# Minibinder mutations against a Streptomyces GNAT superfamily N-acetyltransferase

Target sequence (possibly one domain of the enzyme): MRDVYAEAFGAPPWGEGPEHADAYLRRLAGEVGRPGFTAALALDAERVLGWATAWTTPDPFPGDRSYARVSAALGNERAAEWLCGGREVDELAVSEVARGLGLGARLLHAVTEDRADGRCWLLTSVAARPAVDCYASAGWTEVTDPAPGGLAVFLGPRHPALSTRPRPT

Starting binder, 84 residues: RREREDDEDEERRRRRERVKIVVIRRGPDGDTVEIVGMDAEEFMRFMERFGADDDDDDDEGRVRVDAEKVKRLLLRLLRQFRRR

The two are predicted to dock like this:
Amino acid sequence: MRDVYAEAFGAPPWGEGPEHADAYLRRLAGEVGRPGFTAALALDAERVLGWATAWTTPDPFPGDRSYARVSAALGNERAAEWLCGGREVDELAVSEVARGLGLGARLLHAVTEDRADGRCWLLTSVAARPAVDCYASAGWTEVTDPAPGGLAVFLGPRHPALSTRPRPT
Amino acid sequence: RREREDDEDEERRRRRERVKIVVIRRGPDGDTVEIVGMDAEEFMRFMERFGADDDDDDDEGRVRVDAEKVKRLLLRLLRQFRRR
Repeated sequence: MRDVYAEAFGAPPWGEGPEHADAYLRRLAGEVGRPGFTAALALDAERVLGWATAWTTPDPFPGDRSYARVSAALGNERAAEWLCGGREVDELAVSEVARGLGLGARLLHAVTEDRADGRCWLLTSVAARPAVDCYASAGWTEVTDPAPGGLAVFLGPRHPALSTRPRPT
Repeated sequence: RREREDDEDEERRRRRERVKIVVIRRGPDGDTVEIVGMDAEEFMRFMERFGADDDDDDDEGRVRVDAEKVKRLLLRLLRQFRRR
């Protein structure tokens, strides 16, 4: 099983070879048509230094492999309540030469700021430590503990579920 | 007297200030794309440089951008990105 996660800092998503980059680009070509699709580009002149993608999470919550792992980590009730109809960030990548410029946070903001309800979320691998650190420093909150299969769900800093999180047990 | 590292900090600040964030999202009708962070003339110049196989010329000077053209633009840009 391949882990699918956004890498905010570090090697580009295509650093593993051209076939992985081409596979991502084919997936992206289908995703542009999703409801609520949003992309942000970080540009220095015409040079792309990073990007992020996001879209509206389907309702009902999907059963596909990644979504099924989210449901397993949160439970079906939370996935439906917290995530359906929200803004899910799919990809966040920053070029290695542009690290240290705060672009990860700017890109996250750019693909989520239009959600007045604050209902934004993402899925990432706990092994992607630079990305996890980036999300946390941008004010995103991990709400899975422990994450099944090494995946973590983060909620955006204004997500309403953060003020109504379940009681400690 | 201390040597300064301000030149590296100043260069990093200048790079941050040069970076533009351009947001591209589907418009309210679903058939158009909304561009934020770049005006229409600037975006058209951008599209011309990266949309060489785009055959949708607007002779009236208005920009019409549908989701398929945005897809092609993103794919071209991200292919360029992987070279860096």

The binder's first strand, from Lys20 to Arg26, paired through backbone hydrogen bonds with the target's Phe37–Leu43 segment. Its third helix covered a hydrophobic surface that included target Trp14, Leu25, Leu41, Val48 and Trp51. Its first helix reached target Leu101 and Arg106, and its second lay against target Leu43 and Glu46.

Every structure and outcome here was computed, and none was measured in the lab. Each candidate added binder mutations to the reference, the best design up to that point, and was compared with it.

## Leu75→Ile/Leu78→Ala

This pair was predicted to be neutral. Ile75 kept the contact with target Leu25 and added Ala29, while the small Ala78 lost target Trp14 and Leu25, retaining only Trp51. New packing by binder Ile24 and Phe46 on target Leu41 may have offset the loss. The starting design remained the reference.

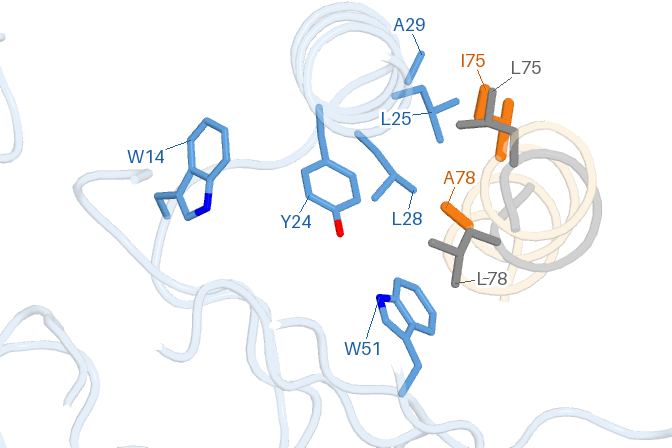
Leu78→Ala and Leu75→Ile near target Trp14, Leu25, Ala29 and Trp51, with old side chains in gray, new ones in orange and target residues in blue. These views use one predicted model apiece and draw its polar contacts as dashes; the text goes by what most predictions agree on, which may be fewer bonds.

## Arg12→Gln/Leu74→Asp/Phe81→Ser

The predicted effect was negligible, and the reference stood. Gln12 packed on target Leu101, but the polar replacements in the third helix made no stable contacts. Leu74 had covered target Phe37 and Ala39, and Phe81 had lain against target Trp14, Val48–Trp51 and Ser95. The pose shifted, and the contacts do not explain why losing so much packing cost so little.

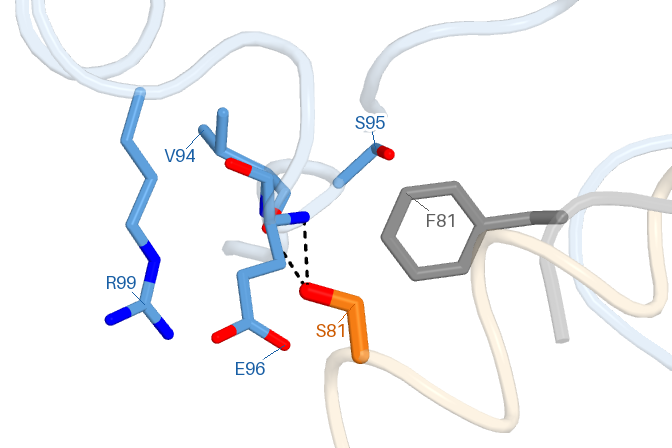
Phe81→Ser near target Val94, Ser95, Glu96 and Arg99, with the old binder laid onto the new pose.

## Leu78→Trp/Arg82→Asn

These mutations were expected neither to help nor to hurt, and were dropped. Trp78 kept target Leu25 and Trp51 and reached Ala21 and Tyr24 in place of Trp14. Asn82 gave up the arginine's packing on target Trp14 and its salt bridge to Asp22. Gains and losses may have cancelled.

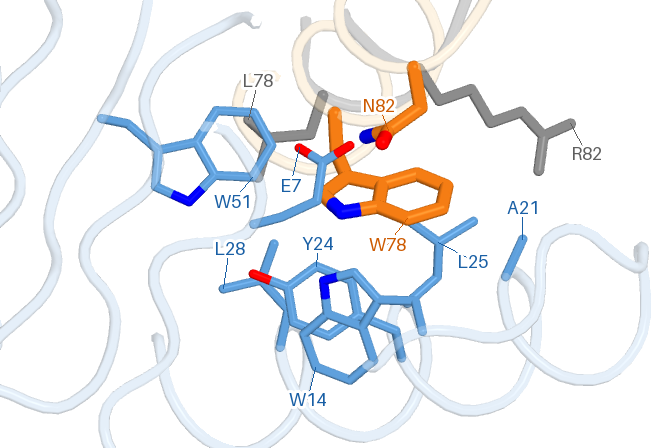
Leu78→Trp and Arg82→Asn beside target Trp14, Ala21, Tyr24, Leu25 and Trp51.

## Arg16→Met/Ile21→Trp/Phe81→Tyr

No real change was predicted, so the reference was kept. Met16 lost a backbone hydrogen bond to target Arg106 but packed on it and on Leu103. Trp21 added target Leu103 and Leu107 to the isoleucine's Ala42 and Arg106. Tyr81, however, left the phenylalanine's broad hydrophobic seat, lying on target Arg47 and Val48 and hydrogen bonding to the Val48 backbone.

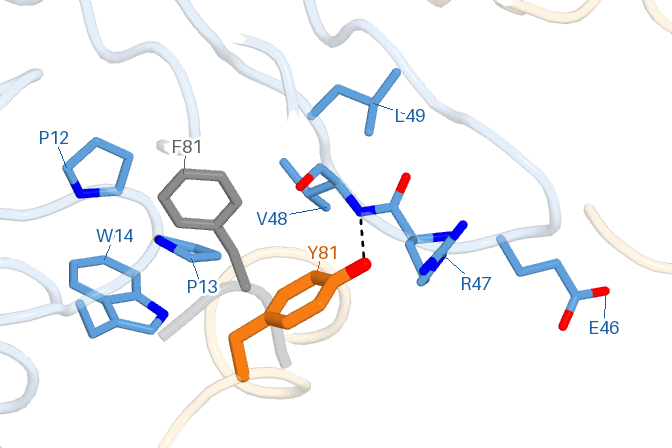
Phe81→Tyr near target Trp14, Arg47, Val48 and Leu49.

## Val19→Met/Val23→Ala/Ile24→Arg

This candidate was predicted to be neutral and was not carried forward. Met19 lost the valine's contacts with target Ala42, Leu103 and Arg106, Ala23 left target Ala110, and Arg24 no longer paired with the backbone of target Ala39. The binder adopted a different pose, so the result said little about what the original pose tolerated.

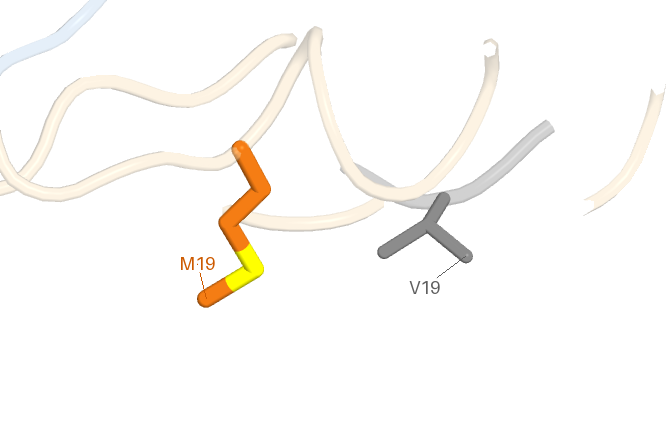
Val19→Met with the old binder laid onto the new pose and no target residue near enough to draw.

## Arg18→Glu/Arg26→Ala

The expected effect was neutral, leaving the reference unchanged. Glu18 could not keep the salt bridge to target Asp44. Ala26 lost side-chain packing on target Phe37 but preserved the backbone hydrogen bond to it. Neither arginine side chain appeared essential.

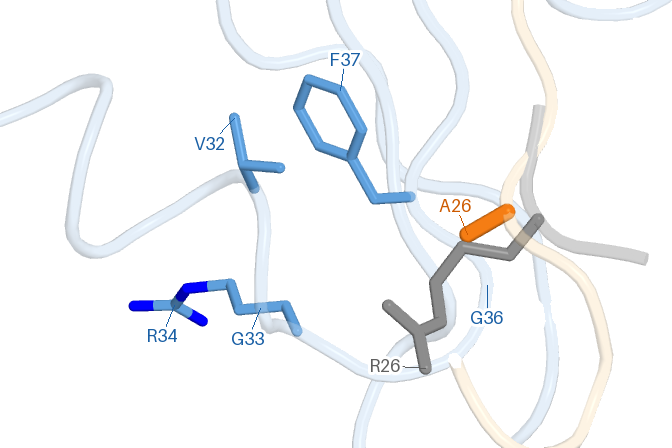
Arg26→Ala beside target Val32, Gly33 and Phe37.

## Arg15→Gln/Arg82→Lys/Arg84→Gln

Replacing these arginines made little predicted difference, and none of the mutations was kept. Gln15 stayed on target Leu101 but lost the hydrogen bond to the Val97 backbone. Lys82 traded target Trp14 and the Asp22 salt bridge for Ala21. Gln84 removed a positive charge near target Arg47, which may have balanced those losses.

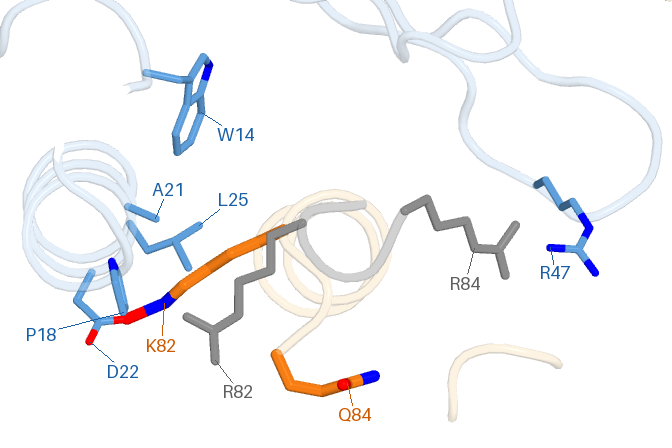
Arg82→Lys and Arg84→Gln near target Trp14, Ala21, Asp22 and Arg47.

## Arg15→His/Ile21→Lys/Phe81→Val

This combination was predicted to be strongly deleterious and was rejected. The binder could not be placed reliably, so its new contacts were unknown. Lys21 plausibly put a positive charge where isoleucine had packed on target Ala42 and Arg106. Val81 removed a well-packed ring, although an earlier candidate had tolerated serine there, and Arg15's hydrogen bond had also seemed dispensable. No mutation was isolated as the cause.

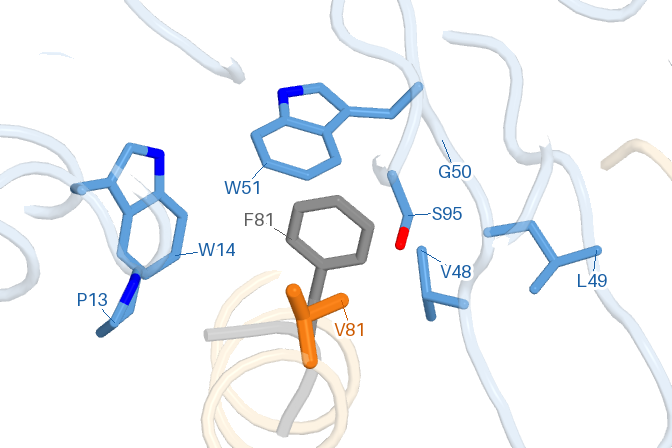
Phe81→Val near target Trp14, Val48, Leu49, Trp51 and Ser95.

## Ile24→Phe/Gln80→Asn/Arg82→Phe

The predicted effect was positive, and this candidate became the reference. Phe24 kept the backbone pairing with target Ala39 and packed on Leu41. Phe82 gave up the salt bridge to target Asp22 but spread across Trp14, Ala21, Tyr24, Leu25 and Trp51, a surface suited to an aromatic ring. Asn80 made no lasting contact, and Gln80 had only grazed the target. The added hydrophobic packing was the likely source of the gain, though the mutations were not separated.

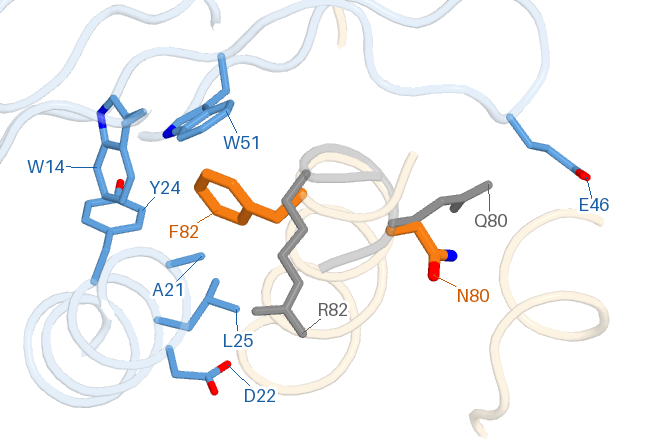
Arg82→Phe and Gln80→Asn near target Trp14, Ala21, Tyr24, Leu25, Glu46 and Trp51.

## Arg4→Phe/Leu77→Ala

The pair was expected to have no appreciable effect, and the reference held. Binder position 4 made no stable target contact with either residue. Ala77 lost the leucine's packing on target Leu41 and only brushed Val48. Binder Phe46 gained contact with target Leu41, perhaps compensating.

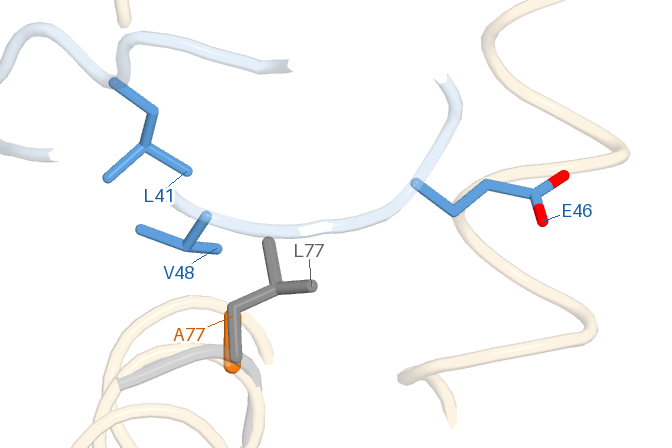
Leu77→Ala beside target Leu41, Glu46 and Val48.

## Ile21→Phe/Arg26→Leu/Leu77→Met

Together these were predicted to be beneficial, and all were carried into a new reference. Phe21 added target Leu107 to Ala42 and Arg106. Leu26 lost a hydrogen bond to the target Val32 backbone but kept its packing on Gly33 and Phe37 and its strand pairing. Met77 covered target Leu41 and Val48, as leucine had. A closer nonpolar fit was plausible, but the small contact changes singled out no mutation.

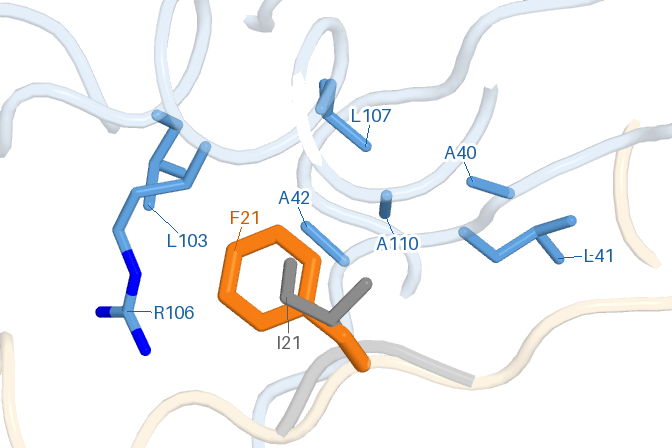
Ile21→Phe among target Ala42, Leu103, Arg106, Leu107 and Ala110.

## Phe21→Ile/Val23→Thr/Leu78→Met

This set was predicted to be neutral and was set aside. Ile21 touched the same target residues as phenylalanine, including Leu107, so that contact did not require a ring. The more polar Thr23 loosened the packing on target Ala110. Leu78 had packed only on target Trp51 in this reference, whereas Met78 also reached Leu28 and Leu41, while binder Phe82 lost contact with Trp51.

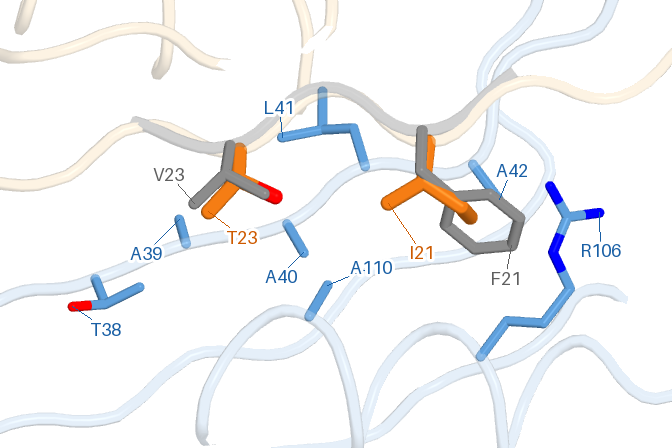
Phe21→Ile and Val23→Thr near target Ala40, Ala42, Arg106 and Ala110.

## Val19→Ile/Leu74→Arg

A large negative effect was predicted, and the reference was retained. Ile19 kept target Ala42 and Leu103 and added Leu49. Arg74 abandoned target Phe37 and Leu41 for Leu28, and the binder's second helix lost packing and a salt bridge at target Glu46. A long, charged side chain probably fitted poorly here. Charge alone was an incomplete explanation, since the shorter aspartate had been tolerated in a shifted pose.

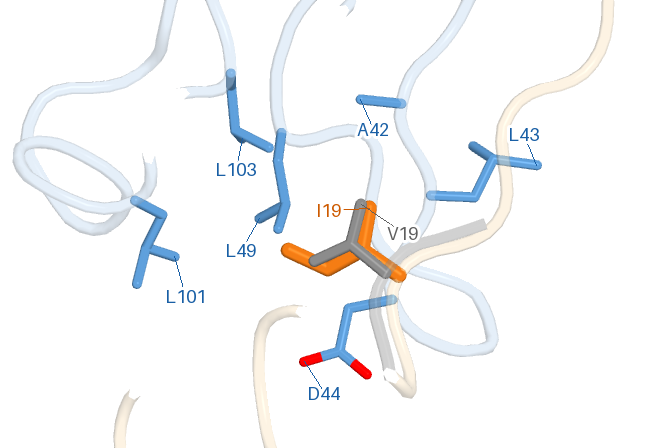
Val19→Ile near target Ala42, Leu49, Leu101 and Leu103.

## Val19→Ile/Phe21→Leu

Here the predicted effect was neutral, and neither mutation was adopted. Ile19 again added target Leu49, this time with a backbone hydrogen bond to Arg106. Leu21 preserved the packing on target Ala42, Arg106 and Leu107. Tolerance of Ile19 pointed to Arg74 as the likelier problem in the preceding candidate.

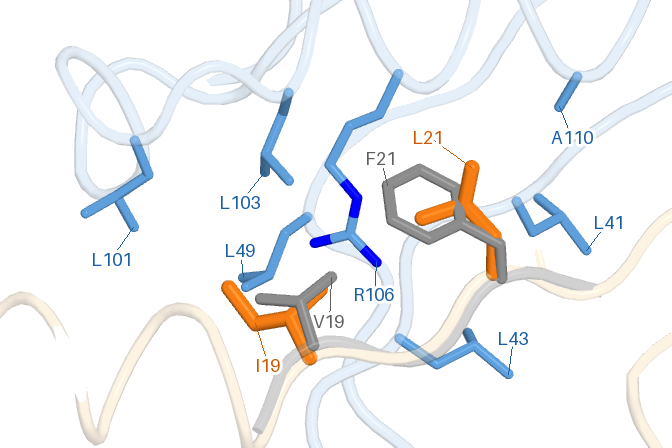
Val19→Ile and Phe21→Leu near target Leu49, Leu103, Arg106 and Ala110.

## Arg18→Asn/Leu78→Arg

These mutations were expected to hurt and were discarded. Asn18 lost the salt bridge to target Asp44, a loss tolerated earlier with glutamate. Arg78 kept target Trp51, added Leu28, hydrogen bonded to Tyr24 and formed a salt bridge with Glu91. Meanwhile, binder Leu74 lost target Leu41, and binder Phe82 lost target Ala21. The new polar bonds may not have repaid the cost of burying a charge and disturbing neighbouring packing.

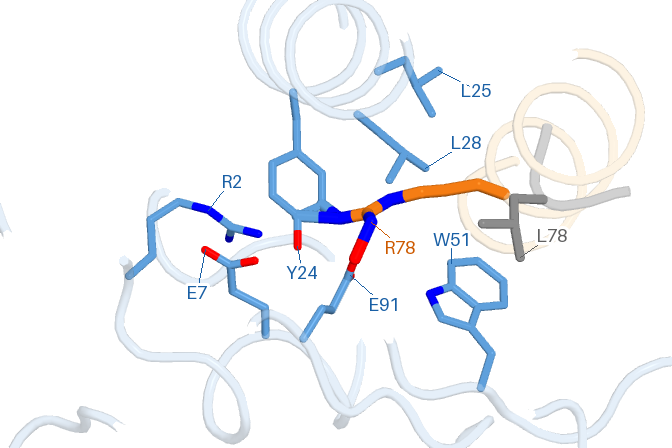
Leu78→Arg among target Tyr24, Leu28, Trp51 and Glu91.

## Arg49→Phe/Leu78→Met

This pair was expected to help, and it became the reference. Phe49 gave up the salt bridge to target Glu46 but still packed against it, now joined by binder Phe50. The flexible Met78 extended beyond target Trp51 to Leu28 and Leu41, while binder Phe82 lost Trp51. Met78 had made the same contacts in a neutral candidate, so the gain could have come from Phe49, the combination, or a methionine benefit previously masked by other mutations.

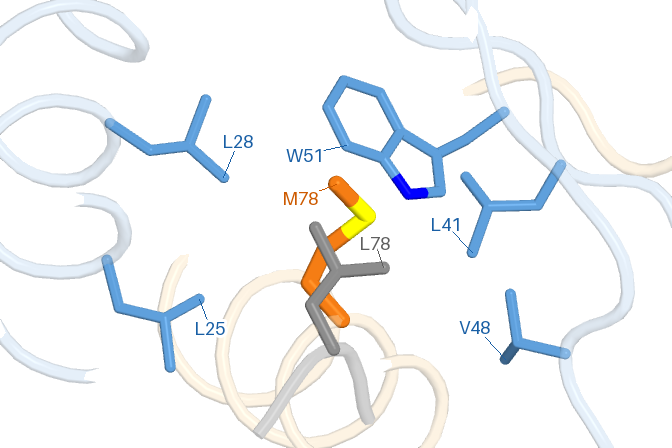
Leu78→Met among target Leu25, Leu28, Leu41, Val48 and Trp51.

## The resulting design

Best design overall: RREREDDEDEERRRRRERVKFVVFRLGPDGDTVEIVGMDAEEFMRFMEFFGADDDDDDDEGRVRVDAEKVKRLLLRMMRNFFRR

It carried Ile21→Phe/Ile24→Phe/Arg26→Leu/Arg49→Phe/Leu77→Met/Leu78→Met/Gln80→Asn/Arg82→Phe. It was predicted to be far better than the starting design, with a confidently modelled interface.

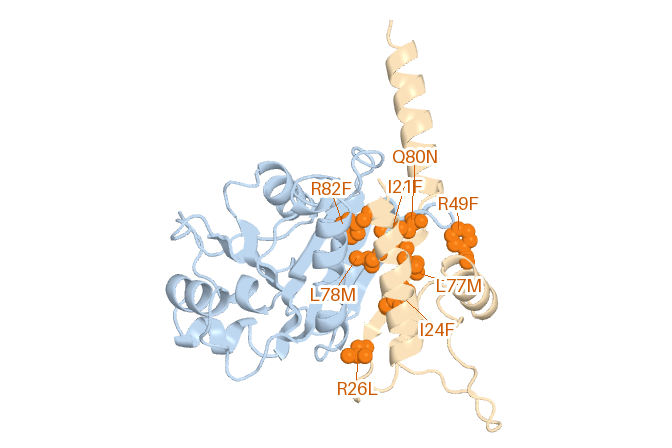
The whole final complex, with the target in pale blue, the binder in pale orange and side chains that differ from the start as orange spheres.

## What the predictions favored at this site

The predictions favored a binder strand paired with target Phe37–Leu43 through the backbones of binder positions 20, 22, 24 and 26, with mostly nonpolar side chains around it. Position 21 accepted Ile, Leu, Phe or Trp against target Ala42 and Arg106. The best design also placed Val19 on target Leu103, Phe24 on target Leu41 and Leu26 on target Phe37.

On the third helix, the favored face was hydrophobic. Binder Leu74, Met77 and Met78 gathered around target Leu41, Phe81 lay along target Val48–Trp51, and Phe82 covered target Ala21 and Tyr24. Side-chain salt bridges seemed less important, since those from binder positions 49 and 82 gave way to phenylalanine in improved candidates.

The clearest thing to avoid was a long, positively charged side chain within this packing. Lys21, Arg74 and Arg78 each appeared in a candidate predicted to be deleterious, although each came with other mutations and none was tested alone.